# Fitting an antibody to a glutaredoxin surface

The target, a glutaredoxin from Lachnospiraceae, poses a problem of mixed chemistry. Its site sets greasy side chains beside polar and charged ones, across helix, strand and loop. How can an antibody Fv cover the former without stranding the latter away from water?

Target: MRVTLIGSHLCPDTVAAMNRLLAEGAEIEYKDILSCHRDLREYLNLRDNSPVFDEVRGTDRLGVPCFITEDGTVTLDIADVLGHR

Starting binder: VH: DVQLQESGPSLVKPSQTLSLTCSVTGDSIARTQWSWIRKFPGNRLEYMGFVMPGGIPIYNPSLKSRISITRDTSKNQYYLDLNSVTTEDTATYYCANGVLFYWGQGTLVTVSA VL: DIVLTQSPATLSVTPGNSVSLSCRASQSVSDVLHWYQQKSHESPRLLIKYASQLASGIPSRFSGSGSGTDFTLSINSVETEDFGMYFCQQQDGVSTTFGGGTKLEIK

Here is the predicted structure of the unmutated complex.
Amino acid sequence: MRVTLIGSHLCPDTVAAMNRLLAEGAEIEYKDILSCHRDLREYLNLRDNSPVFDEVRGTDRLGVPCFITEDGTVTLDIADVLGHR
Amino acid sequence: DVQLQESGPSLVKPSQTLSLTCSVTGDSIARTQWSWIRKFPGNRLEYMGFVMPGGIPIYNPSLKSRISITRDTSKNQYYLDLNSVTTEDTATYYCANGVLFYWGQGTLVTVSA
Amino acid sequence: DIVLTQSPATLSVTPGNSVSLSCRASQSVSDVLHWYQQKSHESPRLLIKYASQLASGIPSRFSGSGSGTDFTLSINSVETEDFGMYFCQQQDGVSTTFGGGTKLEIK
């Protein structure tokens, strides 16, 4: 399975999610919001506009790790990525 | 099949820098995480750190400012530098992928005058 | 730091008998606990991932159980090729530590 993982190298949950996905044989495209502006801008577009982030917007939570499945579905729950495949 | 192979000197003098190379075949090092681990005499294993996709390293705090993990994606290699070594750094050094499914064969590095 | 305490340090067994090896974590690691075998002059080999999932190519006589702080590796009917060191390892986020190991030896 192929998945885009948006997160941060300073976020332990991002690293844990990456490890879990790799253990399941996933092909991961990783994007790090603290490493380059391109990845940060992609994340901000999702955080600003995606209904998945409705409960995140207006709080101090980042909503990372964030997953985008091969069919373009955005989710904050790794179980949605692992359970579907 | 992913294969990893450590290379570098087997003997390093105290206060010098221990430098090792891990050569990876069967996968691109740019896509995933890659780790260094060492085993001391007496069978104690220590996780030293890893490098993220994109090249950002994350280190075991016990190794703090002495350790550097870097990579060269064009050579499909990643590296360990451990500064200011002492005889307590004598160990077998392993490279491994980030989930530790694949390990190199290990290389014994002795720190001795 | 999460400390993993393995017991016993040495376990002597006659081939054909079954054994259990213990790994106790100083705080919960959920299910992120892996087991490795290391024979003399070899690199570690993954046996069990995420507490209970048998790794590819590992004989079904190996099994793992537990969650949180208490974990067990079980070997049904030990074979002569099973003697060596066994390590548990946790990877809770960016933290990775190993247990001190259990030596499995012939009685």
């Amino acid at each position: 399975m192929r998945v885009t993982l948006i997160g941060s190298h300073l976020c332990p949950d991002t690293v844990a999610a990456m490890n879990r996905l790799l253990a399941e044989g996933a092909e991961i495209e990783y994007k790090d919001i603290l490493s380059c502006h391109r990845d940060l801008r992609e994340y901000l577009n999702l955080r600003d506009n995606s209904p998945v982030f409705d409960e995140v917007r207006g709080t101090d939570r980042l909503g990372v790790p964030c997953f985008i499945t091969e069919d373009g579905t955005v989710t904050l729950d790794i179980a949605d990525v692992l359970g579907h495949r | 099949d992913v294969q990893l192979q450590e290379s570098g000197p087997s003997l390093v003098k105290p206060s010098q820098t221990l430098s090792l190379t891990c050569s990876v075949t069967g996968d691109s090092i740019a896509r995933t995480q890659w780790s260094w681990i060492r085993k001391f005499p007496g069978n104690r294993l220590e996780y030293m750190g890893f490098v993220m996709p994109g090249g950002i390293p994350i280190y075991n705090p016990s190794l703090k400012s002495r350790i550097s993990i870097t990579r060269d994606t064009s050579k499909n290699q990643y590296y360990l530098d451990l500064n200011s070594v002492t005889t307590e750094d004598t160990a077998t050094y392993y490279c491994a992928n980030g989930v530790l499914f694949y390990w190199g064969q290990g290389t014994l590095v002795t720190v001795s005058a | 730091d999460i400390v993993l305490t393995q017991s016993p340090a040495t376990l002597s067994v006659t081939p054909g008998n079954s054994v259990s090896l213990s790994c106790r974590a100083s705080q919960s690691v959920s299910d992120v606990l892996h087991w490795y075998q290391q024979k003399s002059h070899e690199s570690p080999r993954l046996l069990i991932k995420y507490a209970s999932q048998l790794a590819s190519g590992i004989p079904s006589r190996f099994s793992g159980s537990g969650s949180g702080t208490d974990f067990t590796l079980s070997i049904n009917s030990v074979e002569t090729e099973d003697f060596g060191m066994y390590f548990c390892q946790q990877q809770d986020g960016v933290s990775t530590t190993f247990g001190g190991g259990t030596k499995l030896e012939i009685k």

Every structure and binding verdict here comes from computation rather than experiment. Binder residues are marked heavy or light and numbered sequentially along each chain. Each mutant is built on the baseline, the best design so far.

## Mutant 1

Q: Do heavy M52F, heavy V99L and light Y50W weaken or strengthen association with the target?

A: They greatly weaken the predicted association. In the baseline, heavy M52 lies against target H9 and Y30, heavy V99 meets target N19 and L22, and light Y50 hydrogen-bonds to the helix backbone. Each replacement is bulkier, so crowding is plausible, but the mutant has no reliable pose to inspect.

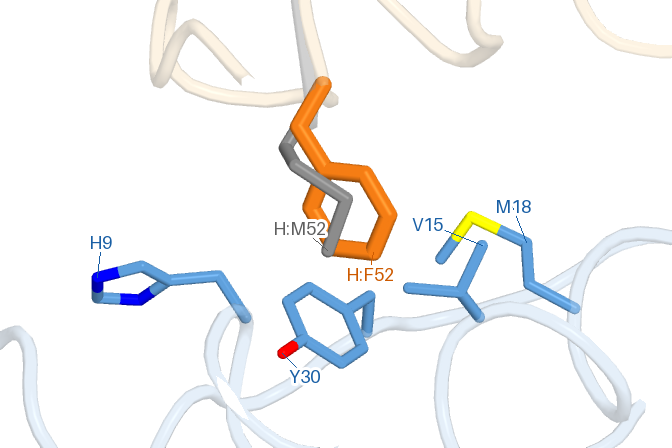
Heavy M52F near target H9, V15, M18 and Y30, with the old side chain gray, the new one orange and target residues blue. Here and below, any dashes link polar atoms that lie close in one sampled model; some don't hold up in repeat predictions, and the text doesn't count them.

## Mutant 2

Q: Is my colleague right that heavy M52Q, heavy V99Q and light D31V make binding poorer?

A: Yes, predicted binding is far poorer. Glutamines replace greasy contact residues in CDR-H2 and CDR-H3, while valine cannot keep light D31's salt bridge to target R20. With no trustworthy pose, blame cannot be divided.

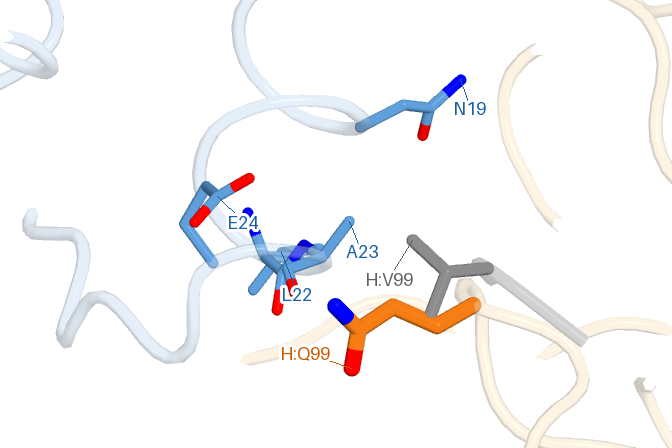
Heavy V99Q, overlaid on the baseline pose, near target N19, L22 and A23.

## Mutant 3

Q: Could heavy I56Y and heavy F101Y cost the binder some grip?

A: Yes, the modelled grip loosens sharply. Heavy I56 normally rests on target H9, and heavy F101 on target A23. Tyrosine's bulk or hydroxyl may fit poorly, though the docking is too uncertain to tell.

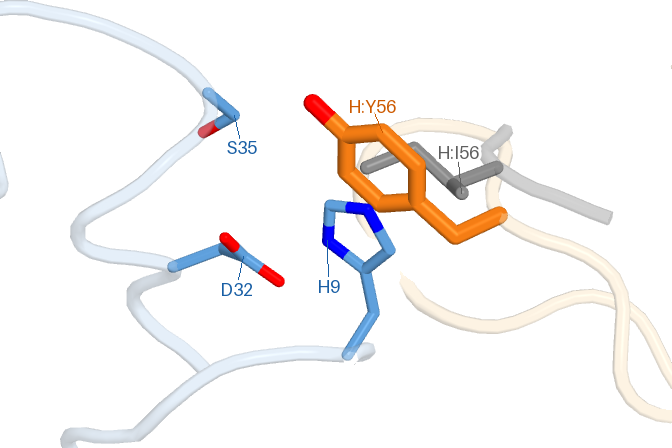
Heavy I56Y near target H9, D32 and S35.

## Mutant 4

Q: Do heavy P53R, heavy G98S and light D31L strengthen the binder's hold?

A: No, predicted binding gets much weaker. Arginine puts a charge where proline meets target M18 and Y30, serine enlarges a glycine grazing target N19, and leucine removes the charge paired with target R20. No dependable pose emerges to test these suspects.

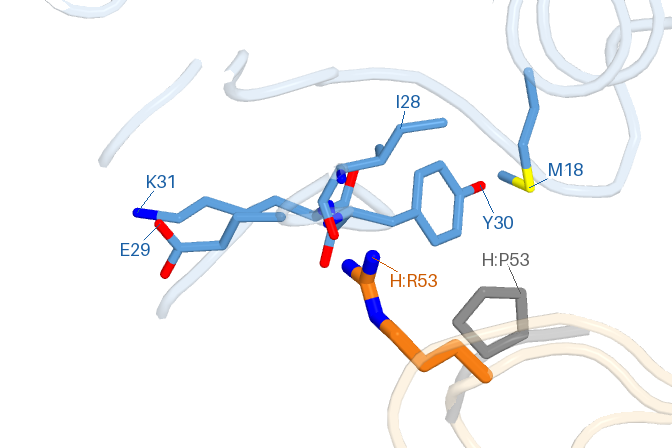
Heavy P53R, overlaid on the baseline pose, near target M18, I28 and Y30.

## Mutant 5

Q: How do heavy I56V, heavy F101D and light G93R alter the interaction?

A: The predicted interaction is diminished. Valine still reaches target H9, but aspartate abandons phenylalanine's contact with target A23, and arginine finds no stable partner. Light V94 newly touches target P12, apparently without making up the difference.

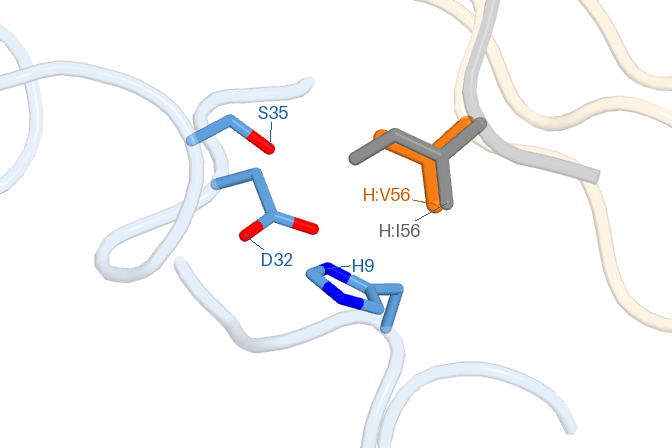
Heavy I56V near target H9, D32 and S35.

## Mutant 6

Q: Do heavy V99P and light V94D weaken or strengthen the association?

A: They strengthen it in the model, and both enter the baseline. Proline keeps valine's contacts with target N19 and L22, and its ring may stiffen CDR-H3. In CDR-L3, aspartate retains target V15 and also reaches P12. Neither change is tested alone.

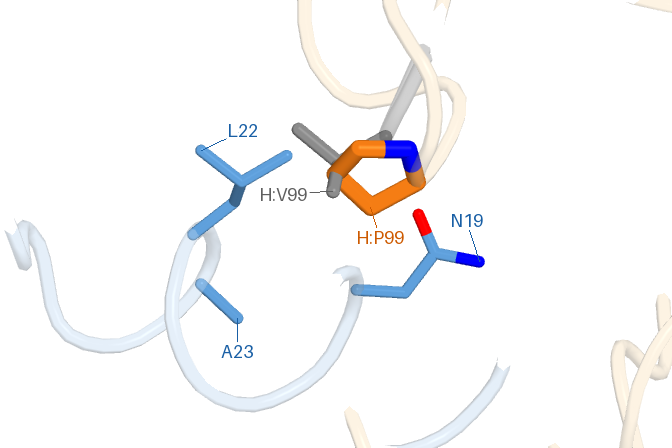
Heavy V99P near target N19, L22 and A23.

## Mutant 7

Q: My colleague expects poorer binding from heavy Q33N, heavy P53L and heavy L100K. Do you agree?

A: No, predicted binding is stronger, and all are carried forward. The shorter amide in CDR-H1 keeps its hydrogen bond to target N19 while giving up target V15 and M18. Leucine extends proline's coverage of target M18 and Y30 to I28, and heavy M52 also reaches M18. Lysine skims the helix end, although heavy F101 and light K49 lose target A23. Fuller hydrophobic coverage may explain the gain.

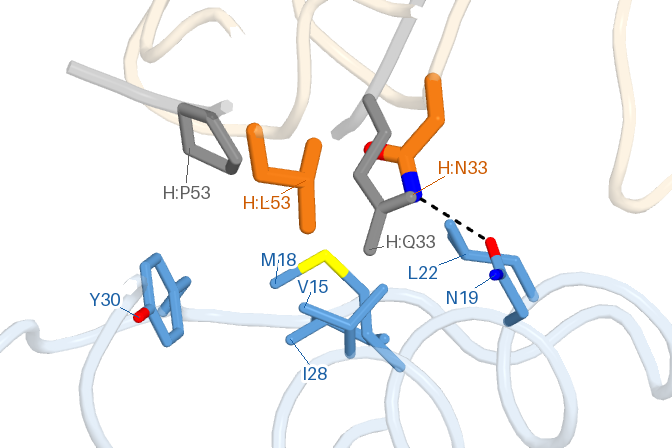
Heavy Q33N and P53L near target M18, N19, I28 and Y30.

## Mutant 8

Q: Could heavy N33L, heavy I58N and heavy P99Y loosen the grip?

A: Yes, the predicted loss is large. Leucine presses on target M18, N19 and L22 but cannot hydrogen-bond to N19, perhaps leaving that amide unsatisfied. Tyrosine keeps only proline's contact with target L22, which heavy T32 loses. Heavy 58 stays marginal.

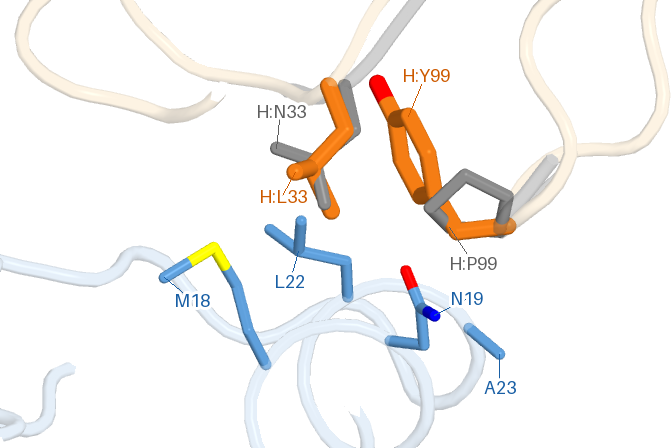
Heavy N33L and P99Y near target M18, N19, L22 and A23.

## Mutant 9

Q: Do heavy T32N, light D92N and light T96S strengthen the hold?

A: Yes, computed binding strengthens, making this the baseline. Heavy N32 leans on target L22 as threonine does, and neither light position has a lasting contact before or after. Heavy P99 gains target A23 as light Y50 loses it. These contacts do not readily explain the improvement.

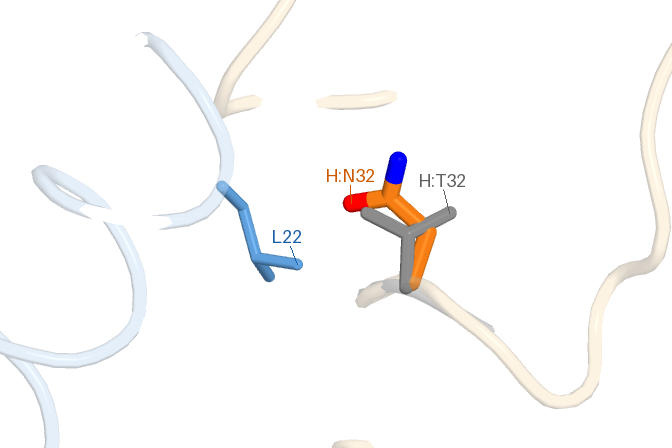
Heavy T32N beside target L22.

## Mutant 10

Q: How do heavy N32L, heavy L53K and heavy K100W affect the interaction?

A: It is greatly diminished in the prediction. Heavy L32 still meets target L22. Heavy K53 bonds to the backbone of target I28 but gives up packing against M18 and I28, suggesting that charge suits this greasy patch poorly. Tryptophan loses the hydrogen bond that heavy K100 makes to target A23's backbone in this baseline. Backbone bonds gained by light K49 and Y50 do not rescue the mutant.

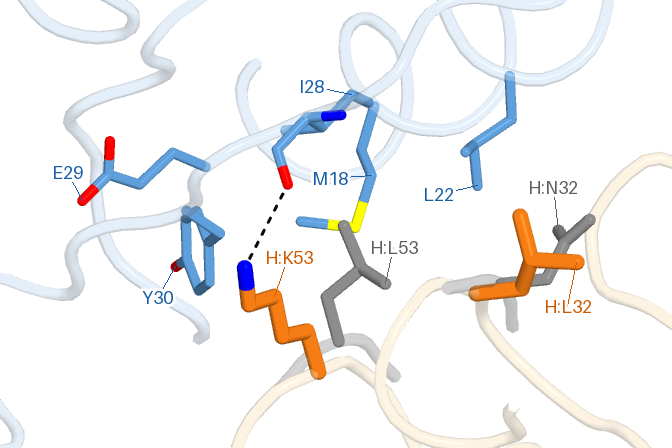
Heavy L53K and N32L near target M18, L22, I28 and Y30.

## Mutant 11

Q: Do heavy R31V, heavy I56V and light G93N weaken or strengthen the association?

A: They weaken the modelled association. Heavy 31 remains peripheral, and light N93 settles against target P12. Heavy I56 spans target H9 and D32 in the baseline, whereas the shorter valine reaches only H9. Heavy L53 also loses target I28, and heavy K100 its backbone bond.

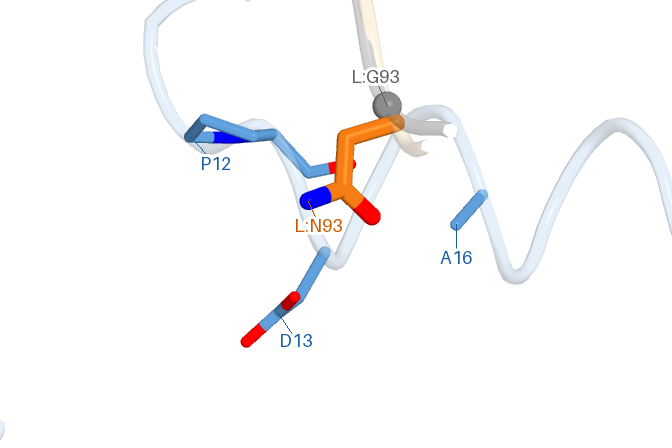
Light G93N near target P12, D13 and A16.

## Mutant 12

Q: Is it true, as my colleague thinks, that heavy N33Q, heavy P57V and heavy P99V impair binding?

A: Yes, binding is predicted to be far poorer. Valine preserves proline's contacts, and heavy 57 stays off the target. Glutamine, however, loses the hydrogen bond to target N19, while heavy N32 and K100 also lose contacts. Glutamine makes that bond in the starting design, so the best amide length probably depends on its surroundings.

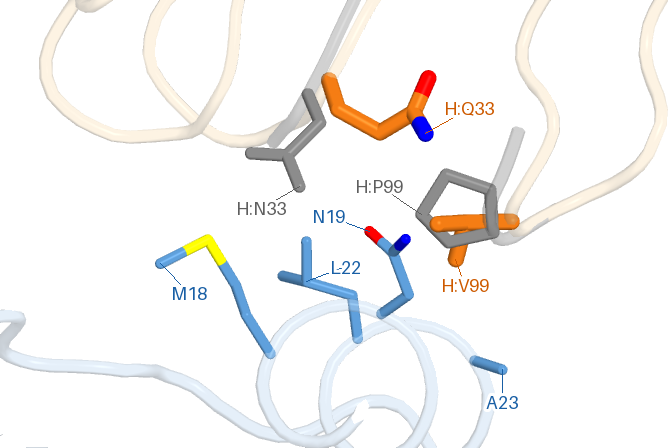
Heavy P99V and N33Q near target M18, N19, L22 and A23.

## Mutant 13

Q: Could heavy N33I, heavy I56S and light G93R cost some grip?

A: Yes, the computed grip loosens. Isoleucine trades the hydrogen bond to target N19 for nonpolar contact along the helix, and serine keeps target H9 but loses D32. Arginine, replacing a glycine that only brushes the target, forms a salt bridge with target D13 that seems insufficient compensation.

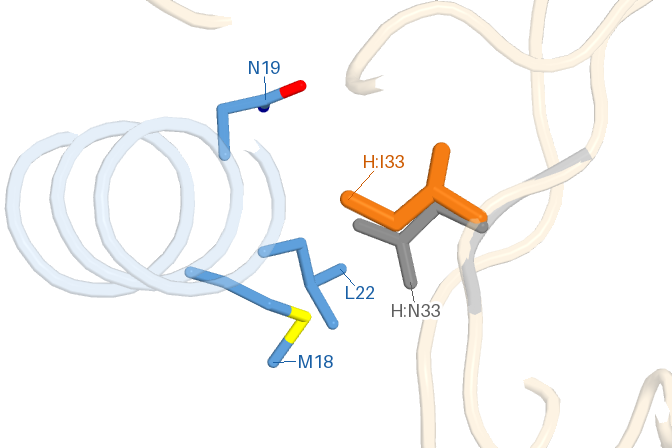
Heavy N33I near target M18, N19 and L22.

## Mutant 14

Q: Do heavy M52W, heavy I58G and light D94Y strengthen the hold?

A: No, predicted binding gets much weaker. Tryptophan adds target T14 and V15 to methionine's contacts, tyrosine newly bonds to the backbone of target H9, L10 and C11, and glycine loses a faint touch on target H9. Meanwhile heavy N32, L53 and I56 lose target L22, Y30 and D32, respectively. The large rings may be displacing their neighbours.

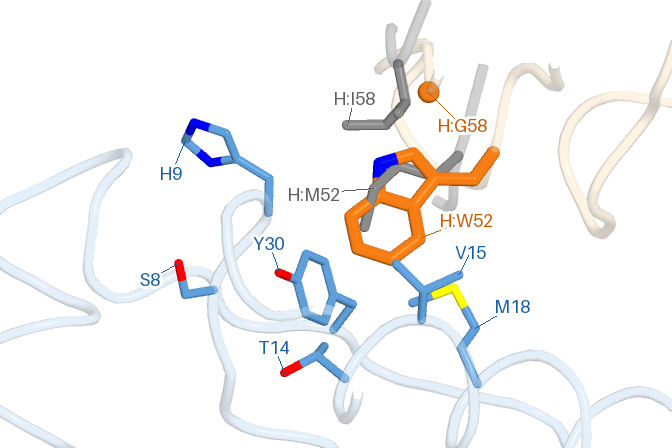
Heavy M52W and I58G near target H9, T14, V15, M18 and Y30.

## Mutant 15

Q: How do heavy P99A, light Y50V and light D94S alter the interaction?

A: The predicted interaction is diminished. Alanine keeps target L22 but falls short of N19 and A23. Valine retains tyrosine's contact with target R20, while serine only grazes target P12 and V15. Heavy N32 and K100 lose contacts, and gains elsewhere at target R20 and A23 do not make up the loss.

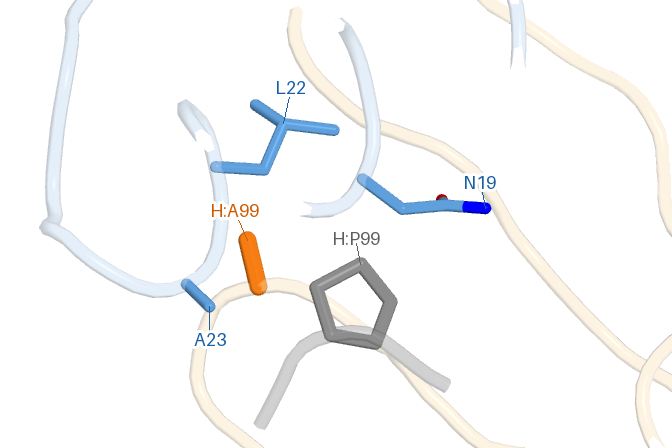
Heavy P99A near target N19, L22 and A23.

## Mutant 16

Q: Do heavy P99I, light D31N and light D94S weaken or strengthen the association?

A: Neither: predicted binding is comparable, and the baseline stands. Isoleucine keeps proline's contacts with target N19, L22 and A23. Asparagine forfeits the salt bridge to target R20, and serine again makes only glancing contact. Heavy N32, heavy K100 and light Y50 also lose contacts, so these interactions look dispensable here, unless isoleucine offsets their loss.

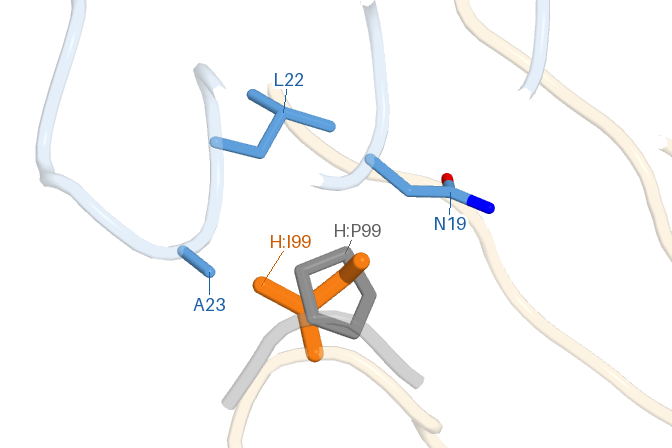
Heavy P99I near target N19, L22 and A23.

## What this target wants

The best design is mutant 9, which also carries the changes of mutants 6 and 7. It is predicted to bind far better than the start, with a confidently modelled interface.

Its sequences: VH: DVQLQESGPSLVKPSQTLSLTCSVTGDSIARNNWSWIRKFPGNRLEYMGFVMLGGIPIYNPSLKSRISITRDTSKNQYYLDLNSVTTEDTATYYCANGPKFYWGQGTLVTVSA VL: DIVLTQSPATLSVTPGNSVSLSCRASQSVSDVLHWYQQKSHESPRLLIKYASQLASGIPSRFSGSGSGTDFTLSINSVETEDFGMYFCQQQNGDSSTFGGGTKLEIK

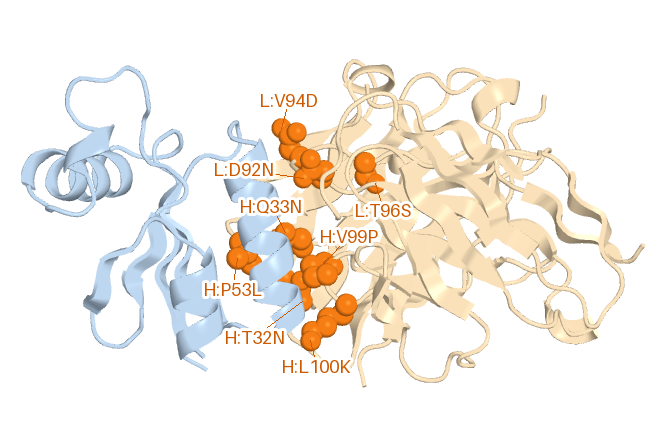
The final complex, with the target pale blue, the binder pale orange and side chains that differ from the start as orange spheres.

Because the changes come in groups, advice on single positions is inference. Along the helix, the predictions favor a short amide at heavy 33 to hydrogen-bond with target N19, and proline or isoleucine at heavy 99 to cover target N19, L22 and A23. Across CDR-H2, they favor medium-sized hydrophobic side chains: heavy M52 and L53 over target M18 and Y30, and heavy I56 spanning target H9 and D32. Heavy F50 covers target V15 but is never varied.

Around this core, heavy N32 meets target L22, heavy K100 bonds to target A23's backbone, light D31 and Y50 engage target R20, and light D94 rests on target P12 and V15. These contacts appear more negotiable.

The predictions disfavor mutants with aromatics at heavy 52, 56 or 99, positive charge at heavy 53, a greasy residue at heavy 33, or a smaller side chain at heavy 56. Extra contacts appear to help only when the core keeps its fit.